A Nanobody Against a DUF4440 Domain-Containing Protein from Flavobacterium

Target, the DUF4440 domain-containing protein: MKYCLASLLLFLTIQTNAQVDKELYLTAQKMDSLLFAEGFNKCNYKILDQILADDLEFYHDKGGIKNKKEFIDATRNNICNSPNGKITREVVKGSTEVYPLEKNGKIYGFLQNGLHEFYIQEPGKKLYKTGRAKFSCLWLLATNGSWKLKRVFSYDHQASE

Starting nanobody, numbered sequentially along the chain: QVQLVESGGGLVQAGGSLRLSCAASGILREILSMGWYRQAPGKERELVAGIFSFFAVTYYADSVKGRFTISRDNAKNTVYLQMNSLKPEDTAVYYCAARSRESPLDYYWGQGTQVTVSS

No laboratory measurements went into these notes; the structures and the effects on binding are all computational predictions.

Step 1. The mutations were Y59N in CDR2 and R99P and E102Q in CDR3. In the starting design, Y59 lay against the target's P83. The side chain of R99 hydrogen-bonded to the backbone of target N84 and G85, while E102 rested on K62 and made a backbone hydrogen bond to H60. Together, the Y59N, R99P and E102Q mutations were predicted to compromise affinity for the target, so the starting design was kept. The model could not place any of the three new residues reliably. Proline cannot replace arginine's charge or hydrogen bonds, which may have contributed, but the three effects cannot be separated.

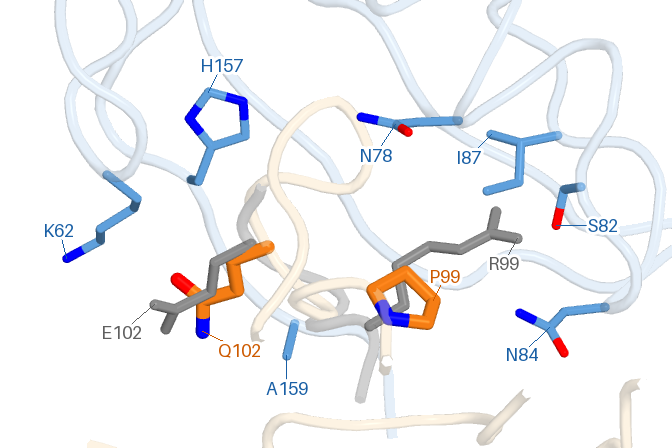
Close-up of the binder's E102Q and R99P mutations, with old side chains in gray, new ones in orange, and target residues K62, N78, S82, N84, I87, H157 and A159 in blue. These views use one predicted model apiece and draw its polar contacts as dashes; the text follows the consensus of the predictions, so the two can differ.

Step 2. The single mutation V57T changed a CDR2 residue whose greasy side chain sat against E122, P123 and K125 of the target. The V57T variant was predicted to bind the target far more tightly than the best design so far, and it was carried forward. T57 stayed against E122 and P123 and added a side-chain hydrogen bond to E122. Threonine is close to valine in size but carries a hydroxyl, which probably suits a charged, polar neighbor such as E122 better.

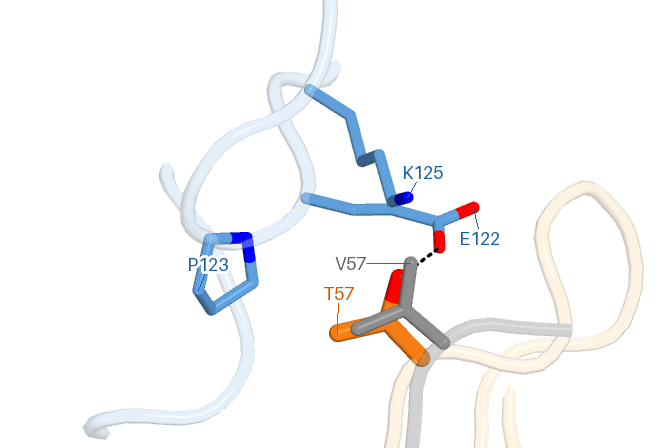
Close-up of the binder's V57T mutation, with target residues E122, P123 and K125.

Step 3. F55G in CDR2 was combined with R101Y and P104L in CDR3. F55 had covered E122, K125 and Y128 of the target and made a backbone hydrogen bond to E122; R101 had lain against T130, and P104 against I87. Under F55G, R101Y and P104L, binding to the target was predicted to be worse, and the V57T design was retained. G55 had no lasting contact, Y101 moved to A159, and L104 to F118. Glycine has no side chain with which to cover the target, a likely cost, though the other two mutations may have played a part.

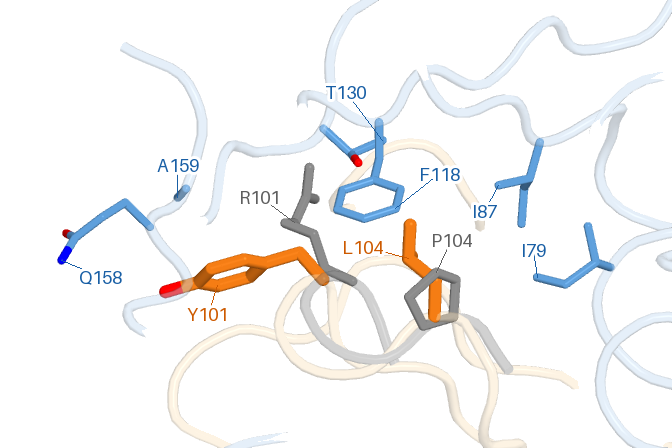
Close-up of the binder's P104L and R101Y mutations, with target residues I79, I87, F118, T130, Q158 and A159.

Step 4. Two neighbors in CDR2 changed together, F54K and F55Y. F54 had rested on the target's Y128, and F55 on E122, K125 and Y128, with a backbone hydrogen bond to E122. The F54K and F55Y mutations were predicted to boost affinity for the target, and both were kept. K54 and Y55 held the same contacts as the residues they replaced, so the contacts at these positions do not explain the gain. Both mutations add a polar group, which may suit this partly charged patch, but the pair was not split.

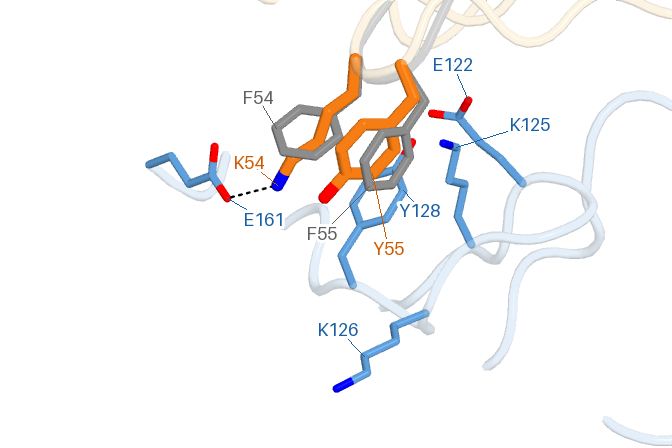
Close-up of the binder's F55Y and F54K mutations, with target residues E122, K125, K126, Y128 and E161.

Step 5. The mutations were Y55L in CDR2 and R99Y and R101Y in CDR3. Y55 covered E122, K125 and Y128. R99 used its side chain to hydrogen-bond to N84 and to the backbone of N78, and it also lay against I87; R101 touched T130 and A159. The variant with Y55L, R99Y and R101Y was predicted to bind the target far less tightly than the best design so far, and it was dropped. L55 kept its predecessor's contacts. Y99 reached I79 and I87 without the hydrogen bonds, and Y101 spread over F118, T130, G131 and H157. Losing the hydrogen bonds of R99 is a plausible cost, but no single mutation can be blamed.

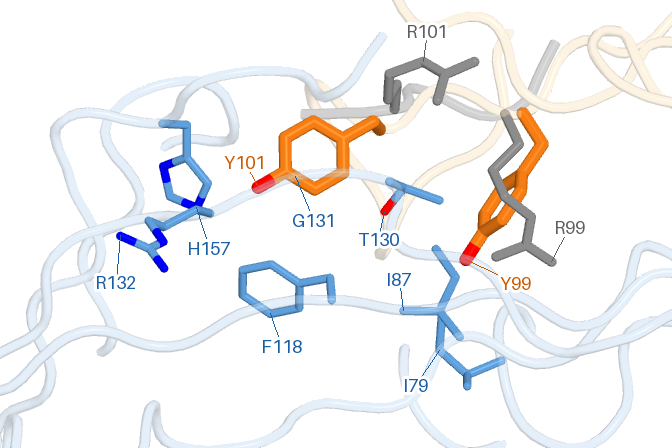
Close-up of the binder's R101Y and R99Y mutations, with target residues I79, I87, F118, T130, G131, R132 and H157.

Step 6. F52L was tried alone. In CDR2, F52 covered N84, G85, I120, E122 and P123 of the target. Under F52L, binding to the target was predicted to be worse, and F52 stayed. L52 still met N84, I120 and E122 but lost G85 and P123, while the binder's Y59 lost a hydrogen bond to N84. Leucine is smaller than phenylalanine and has no ring, so it probably covered too little of the target in this particular design.

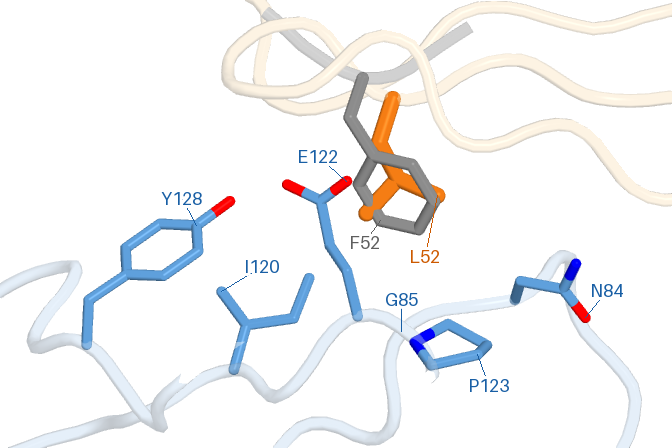
Close-up of the binder's F52L mutation, with target residues N84, G85, I120, E122, P123 and Y128.

Step 7. Y55W and T57D in CDR2 were joined by D106A in CDR3. Y55 covered E122, K125 and Y128; T57 hydrogen-bonded to E122; D106 formed a salt bridge with the target's K66. The Y55W, T57D and D106A mutations were together predicted to compromise affinity for the target severely, and none was kept. The model gave no dependable position for the new residues. Charge offers a likely reason, since T57D brings a negative group toward negative E122 and D106A removes the partner of positive K66, but the shares are unknown.

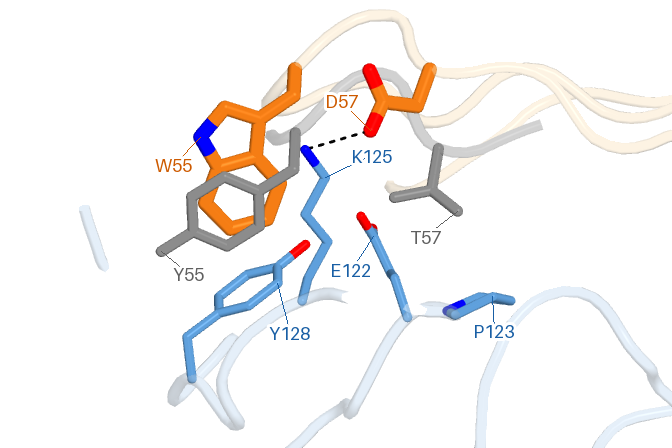
Close-up of the binder's Y55W and T57D mutations, with target residues E122, P123, K125 and Y128.

Step 8. S33R in CDR1, Y59R in CDR2 and R99E in CDR3 came together. S33 hydrogen-bonded to N84, as did Y59, which also lay against P83; R99 hydrogen-bonded to N84 and to the backbone of N78. The variant with S33R, Y59R and R99E was predicted to bind the target less tightly than the best design so far, which stayed unchanged. R33 gained hydrogen bonds to S82 and to the backbone of N84 and G85, and R59 bonded to the backbone of P83, but E99 hardly met N78 or I87. Reversing the charge at position 99 and losing its hydrogen bonds may have outweighed those gains.

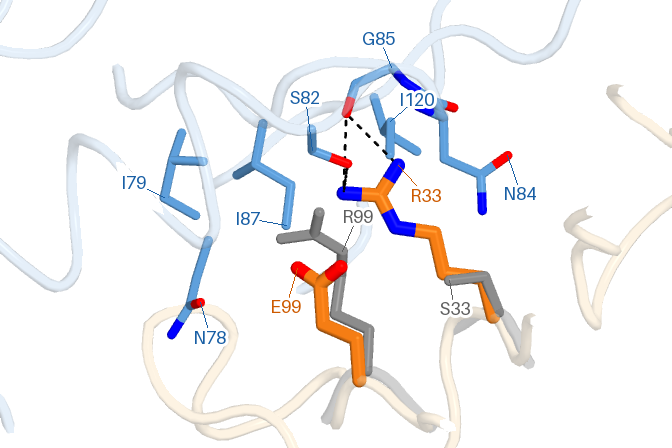
Close-up of the binder's R99E and S33R mutations, with target residues N78, I79, S82, N84, G85, I87 and I120.

Step 9. R101K and E102L changed adjacent CDR3 residues. R101 lay against T130 and A159 of the target, and E102 against K62 and H157, with a backbone hydrogen bond to H60. Under R101K and E102L, binding to the target was predicted to be better, and both mutations were carried forward. K101 kept its contacts and hydrogen-bonded to the backbone of S160; L102 kept its own and extended to Q158 and A159. Leucine's nonpolar side chain probably suits A159 better than a charged one, though the two changes were not tested apart.

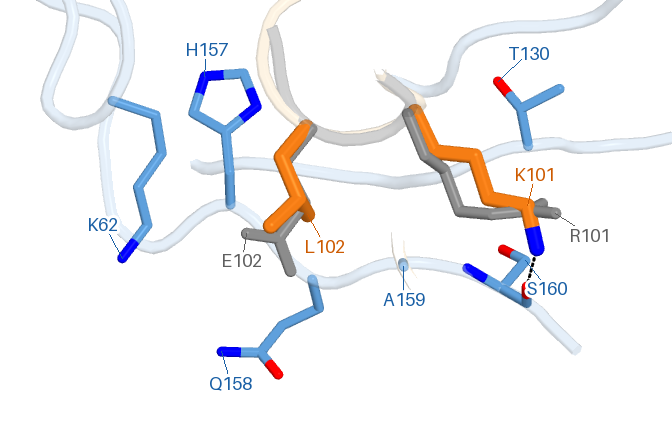
Close-up of the binder's E102L and R101K mutations, with target residues K62, T130, H157, Q158, A159 and S160.

Step 10. The mutations were R29N in CDR1, Y59T in CDR2 and S103N in CDR3. R29 was only marginally near A159, Y59 lay against N84, and S103 against K62. The R29N, Y59T and S103N mutations were predicted to spare affinity for the target, with no clear change, and the previous best was kept. N29 had no stable contact, T59 hydrogen-bonded to N84, and N103 touched H60 as well as K62. The polar contact of T59 may have offset the loss of tyrosine's ring.

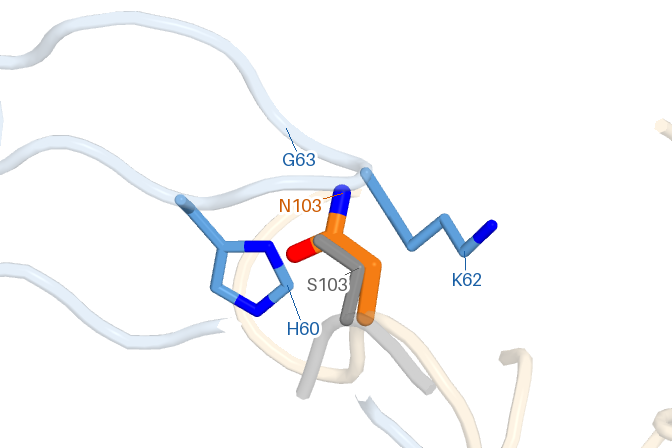
Close-up of the binder's S103N mutation, with target residues H60, K62 and G63.

Step 11. S33R in CDR1 was combined with S103N and P104L in CDR3. S33 now had no lasting contact, S103 rested on K62, and P104 on I87. The variant with S33R, S103N and P104L was predicted to bind the target more tightly than the best design so far, and it became the new best. R33 hydrogen-bonded to S82 and to the backbone of P83, N103 met H60 and K62, and L104 covered both I87 and F118. Added hydrogen bonds and nonpolar cover are the likely sources, in unknown proportion.

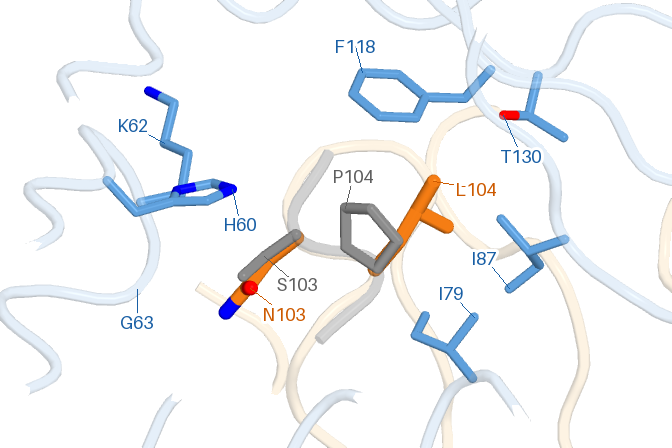
Close-up of the binder's P104L and S103N mutations, with target residues H60, K62, G63, I79, I87, F118 and T130.

Step 12. F52L and Y59F were made together in CDR2. F52 covered N84, I120 and E122; Y59 lay against P83 and N84. Under F52L and Y59F, binding to the target was predicted to be essentially unaffected, and neither was kept. L52 retained only E122 and F59 only P83, while the binder's T58 gained a backbone hydrogen bond to N84. Phenylalanine keeps tyrosine's ring without the hydroxyl, which may be why P83 stayed covered.

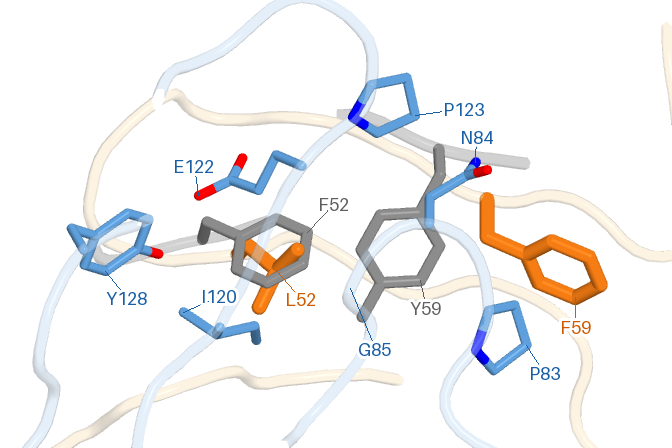
Close-up of the binder's F52L and Y59F mutations, with target residues P83, N84, G85, I120, E122, P123 and Y128.

Step 13. Y107N was made alone, near the end of CDR3, where Y107 lay against the target's N78. The Y107N mutation was predicted to spare affinity for the target, and the best design so far did not change. N107 scarcely reached N78, and the binder's R33 and K54 each lost a hydrogen bond to the target's backbone. Since so little changed overall, the bulk of the tyrosine was probably not essential here.

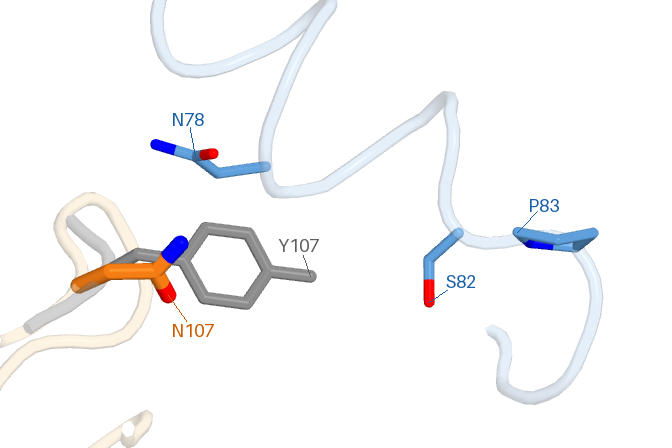
Close-up of the binder's Y107N mutation, with target residues N78, S82 and P83.

Step 14. A56G altered a CDR2 residue that only grazed E122. The A56G variant was predicted to bind the target about as tightly as the best design so far, and it was not carried forward. G56 grazed E122 in the same way. Trading one tiny side chain for none probably mattered little because the position does so little at the interface.

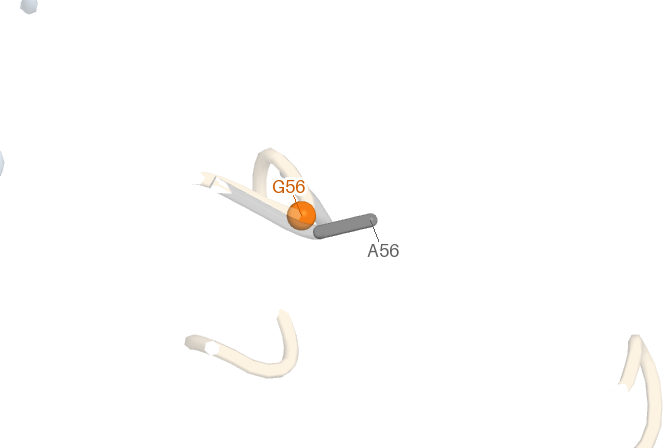
Close-up of the binder's A56G mutation, with no target residue close enough to be drawn.

Step 15. E30T in CDR1, F52L in CDR2 and Y107N in CDR3 were combined. E30 lay against A159, F52 against N84, I120 and E122, and Y107 against N78. Under E30T, F52L and Y107N, binding to the target was predicted to be better, and all three were kept. T30 and L52 held their predecessors' contacts, and N107 was again scarcely in touch. Nearby, T57 gained backbone hydrogen bonds to N84 and E122, which may have helped. Y107N alone had made no clear difference to this same parent, so the gain probably depended on E30T, F52L or the combination.

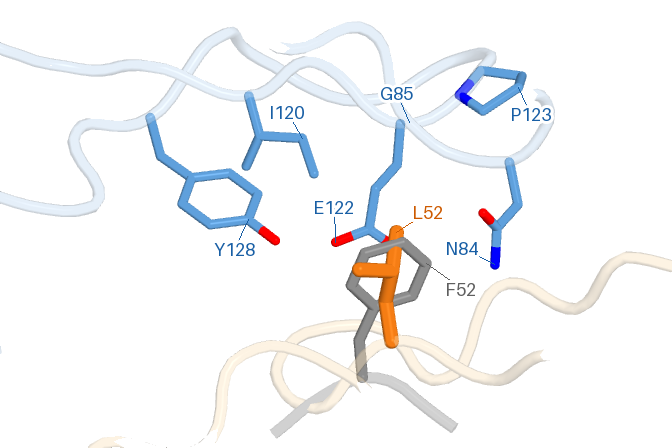
Close-up of the binder's F52L mutation, with target residues N84, G85, I120, E122, P123 and Y128.

Step 16. T57S in CDR2 was paired with N103D in CDR3. T57 lay against N84 and E122 and hydrogen-bonded to both through its backbone and to E122 through its side chain; N103 rested on H60. The T57S and N103D mutations were predicted to spare affinity for the target, and neither was adopted. S57 lost N84 but kept both kinds of hydrogen bond to E122, and D103 stayed on H60. Serine shares threonine's hydroxyl, a likely reason the change was tolerated.

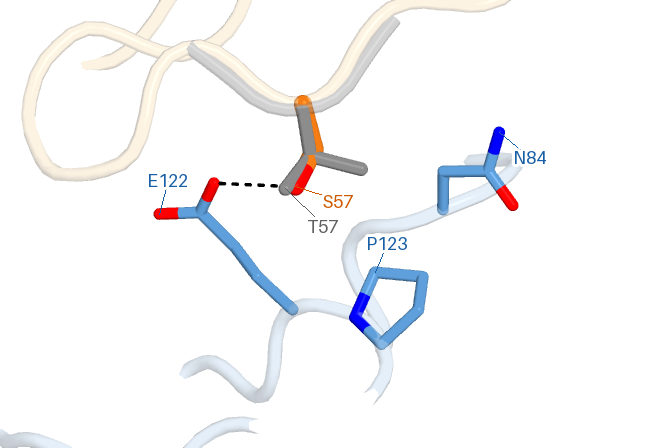
Close-up of the binder's T57S mutation, with target residues N84, E122 and P123.

Step 17. L105F was tested alone in CDR3. L105 sat among F58, K66, F71, A74 and I79 of the target and made a backbone hydrogen bond to N78. The L105F variant was predicted to bind the target about as tightly as the best design so far, and L105 was retained. F105 kept the backbone bond and most of the contacts, losing K66 but reaching F40 and H60. Both side chains are nonpolar, which probably suits this largely greasy site.

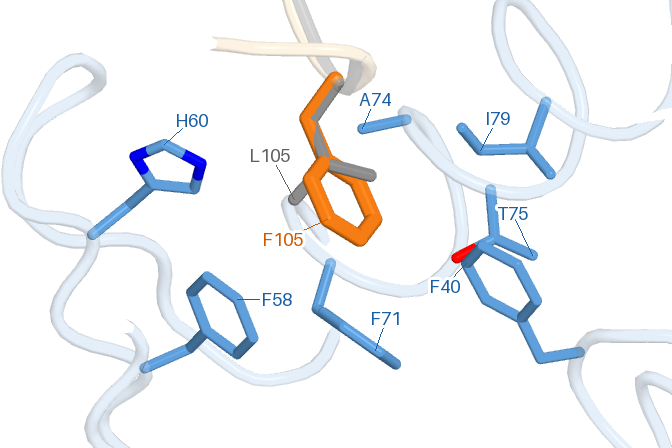
Close-up of the binder's L105F mutation, with target residues F40, F58, H60, F71, A74, T75 and I79.

Step 18. T57Y and Y59Q in CDR2 were joined by R99S in CDR3. T57 held N84 and E122 as before, Y59 lay against P83 and N84, and R99 hydrogen-bonded to the backbone of N78. Under T57Y, Y59Q and R99S, binding to the target was predicted to be worse, and the best design so far stood. Y57 reached P123 but lost the side-chain hydrogen bond to E122, Q59 made only faint contact, and S99 made none that lasted. Serine is too short and uncharged to stand in for arginine, a probable part of the loss.

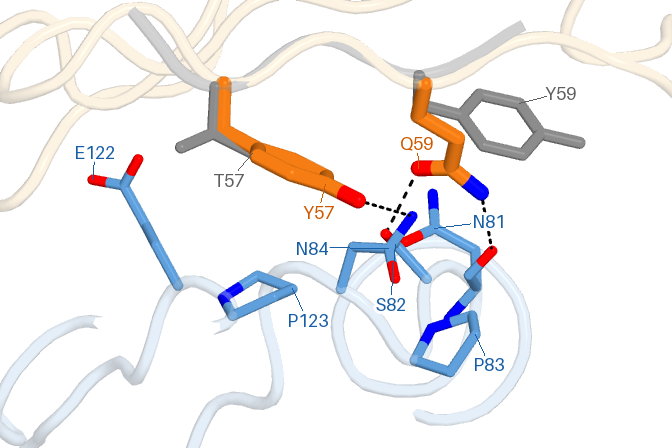
Close-up of the binder's T57Y and Y59Q mutations, with target residues N81, S82, P83, N84, E122 and P123.

The best design overall was the one reached at step 15, predicted to bind far more tightly than the starting nanobody: QVQLVESGGGLVQAGGSLRLSCAASGILRTILRMGWYRQAPGKERELVAGILSKYATTYYADSVKGRFTISRDNAKNTVYLQMNSLKPEDTAVYYCAARSKLNLLDNYWGQGTQVTVSS

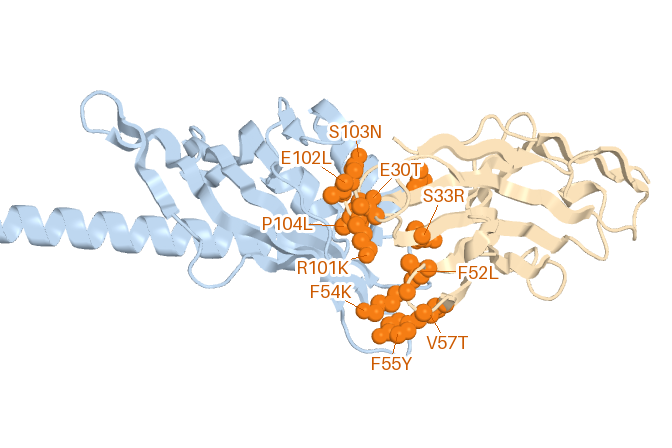
The whole final complex, with the target in pale blue, the binder in pale orange, and the side chains that differ from the start as orange spheres.

What this target wants from a binder

The predictions favor a greasy residue at position 105, leucine or phenylalanine, set among F58, F71, A74 and I79 of the target. Beside it, D106 pairs with K66; its one replacement, alanine, came in a far weaker combination, so keeping the acid is prudent rather than proven.

Position 57 gives the clearest lesson: a small side chain with a hydroxyl, next to E122. Threonine improved on valine by itself, and serine seemed tolerated. Aspartate and tyrosine appeared only in weaker combinations. Nearby, the predictions favor tyrosine at 55 and lysine at 54, where the final model pairs the lysine with E161. Glycine, leucine and tryptophan at 55 all came in losing groups.

Arginine at 99 looks worth keeping for its hydrogen bonds around N78, since proline, tyrosine, glutamate and serine each arrived in a weaker set, though never alone. Lysine at 101 and leucine at 102 suit the stretch from H157 to S160, while tyrosine at 101 came only with losses. Arginine at 33 and leucine at 104 each appeared in both a losing and a winning group, so their support is more tentative.

Some positions are forgiving or depend on context. Leucine at 52 was worse alone in an early design, yet part of a later gain. At 59, an aromatic ring over P83 is the safer choice; threonine was tolerated in one combination, whereas asparagine, arginine and glutamine came with losses. Positions 56, 103 and 107 accepted changes with little predicted effect. Above all, the predictions advise against placing negative charge beside E122 or giving up the charged contacts at 99 and 106 without testing each change alone.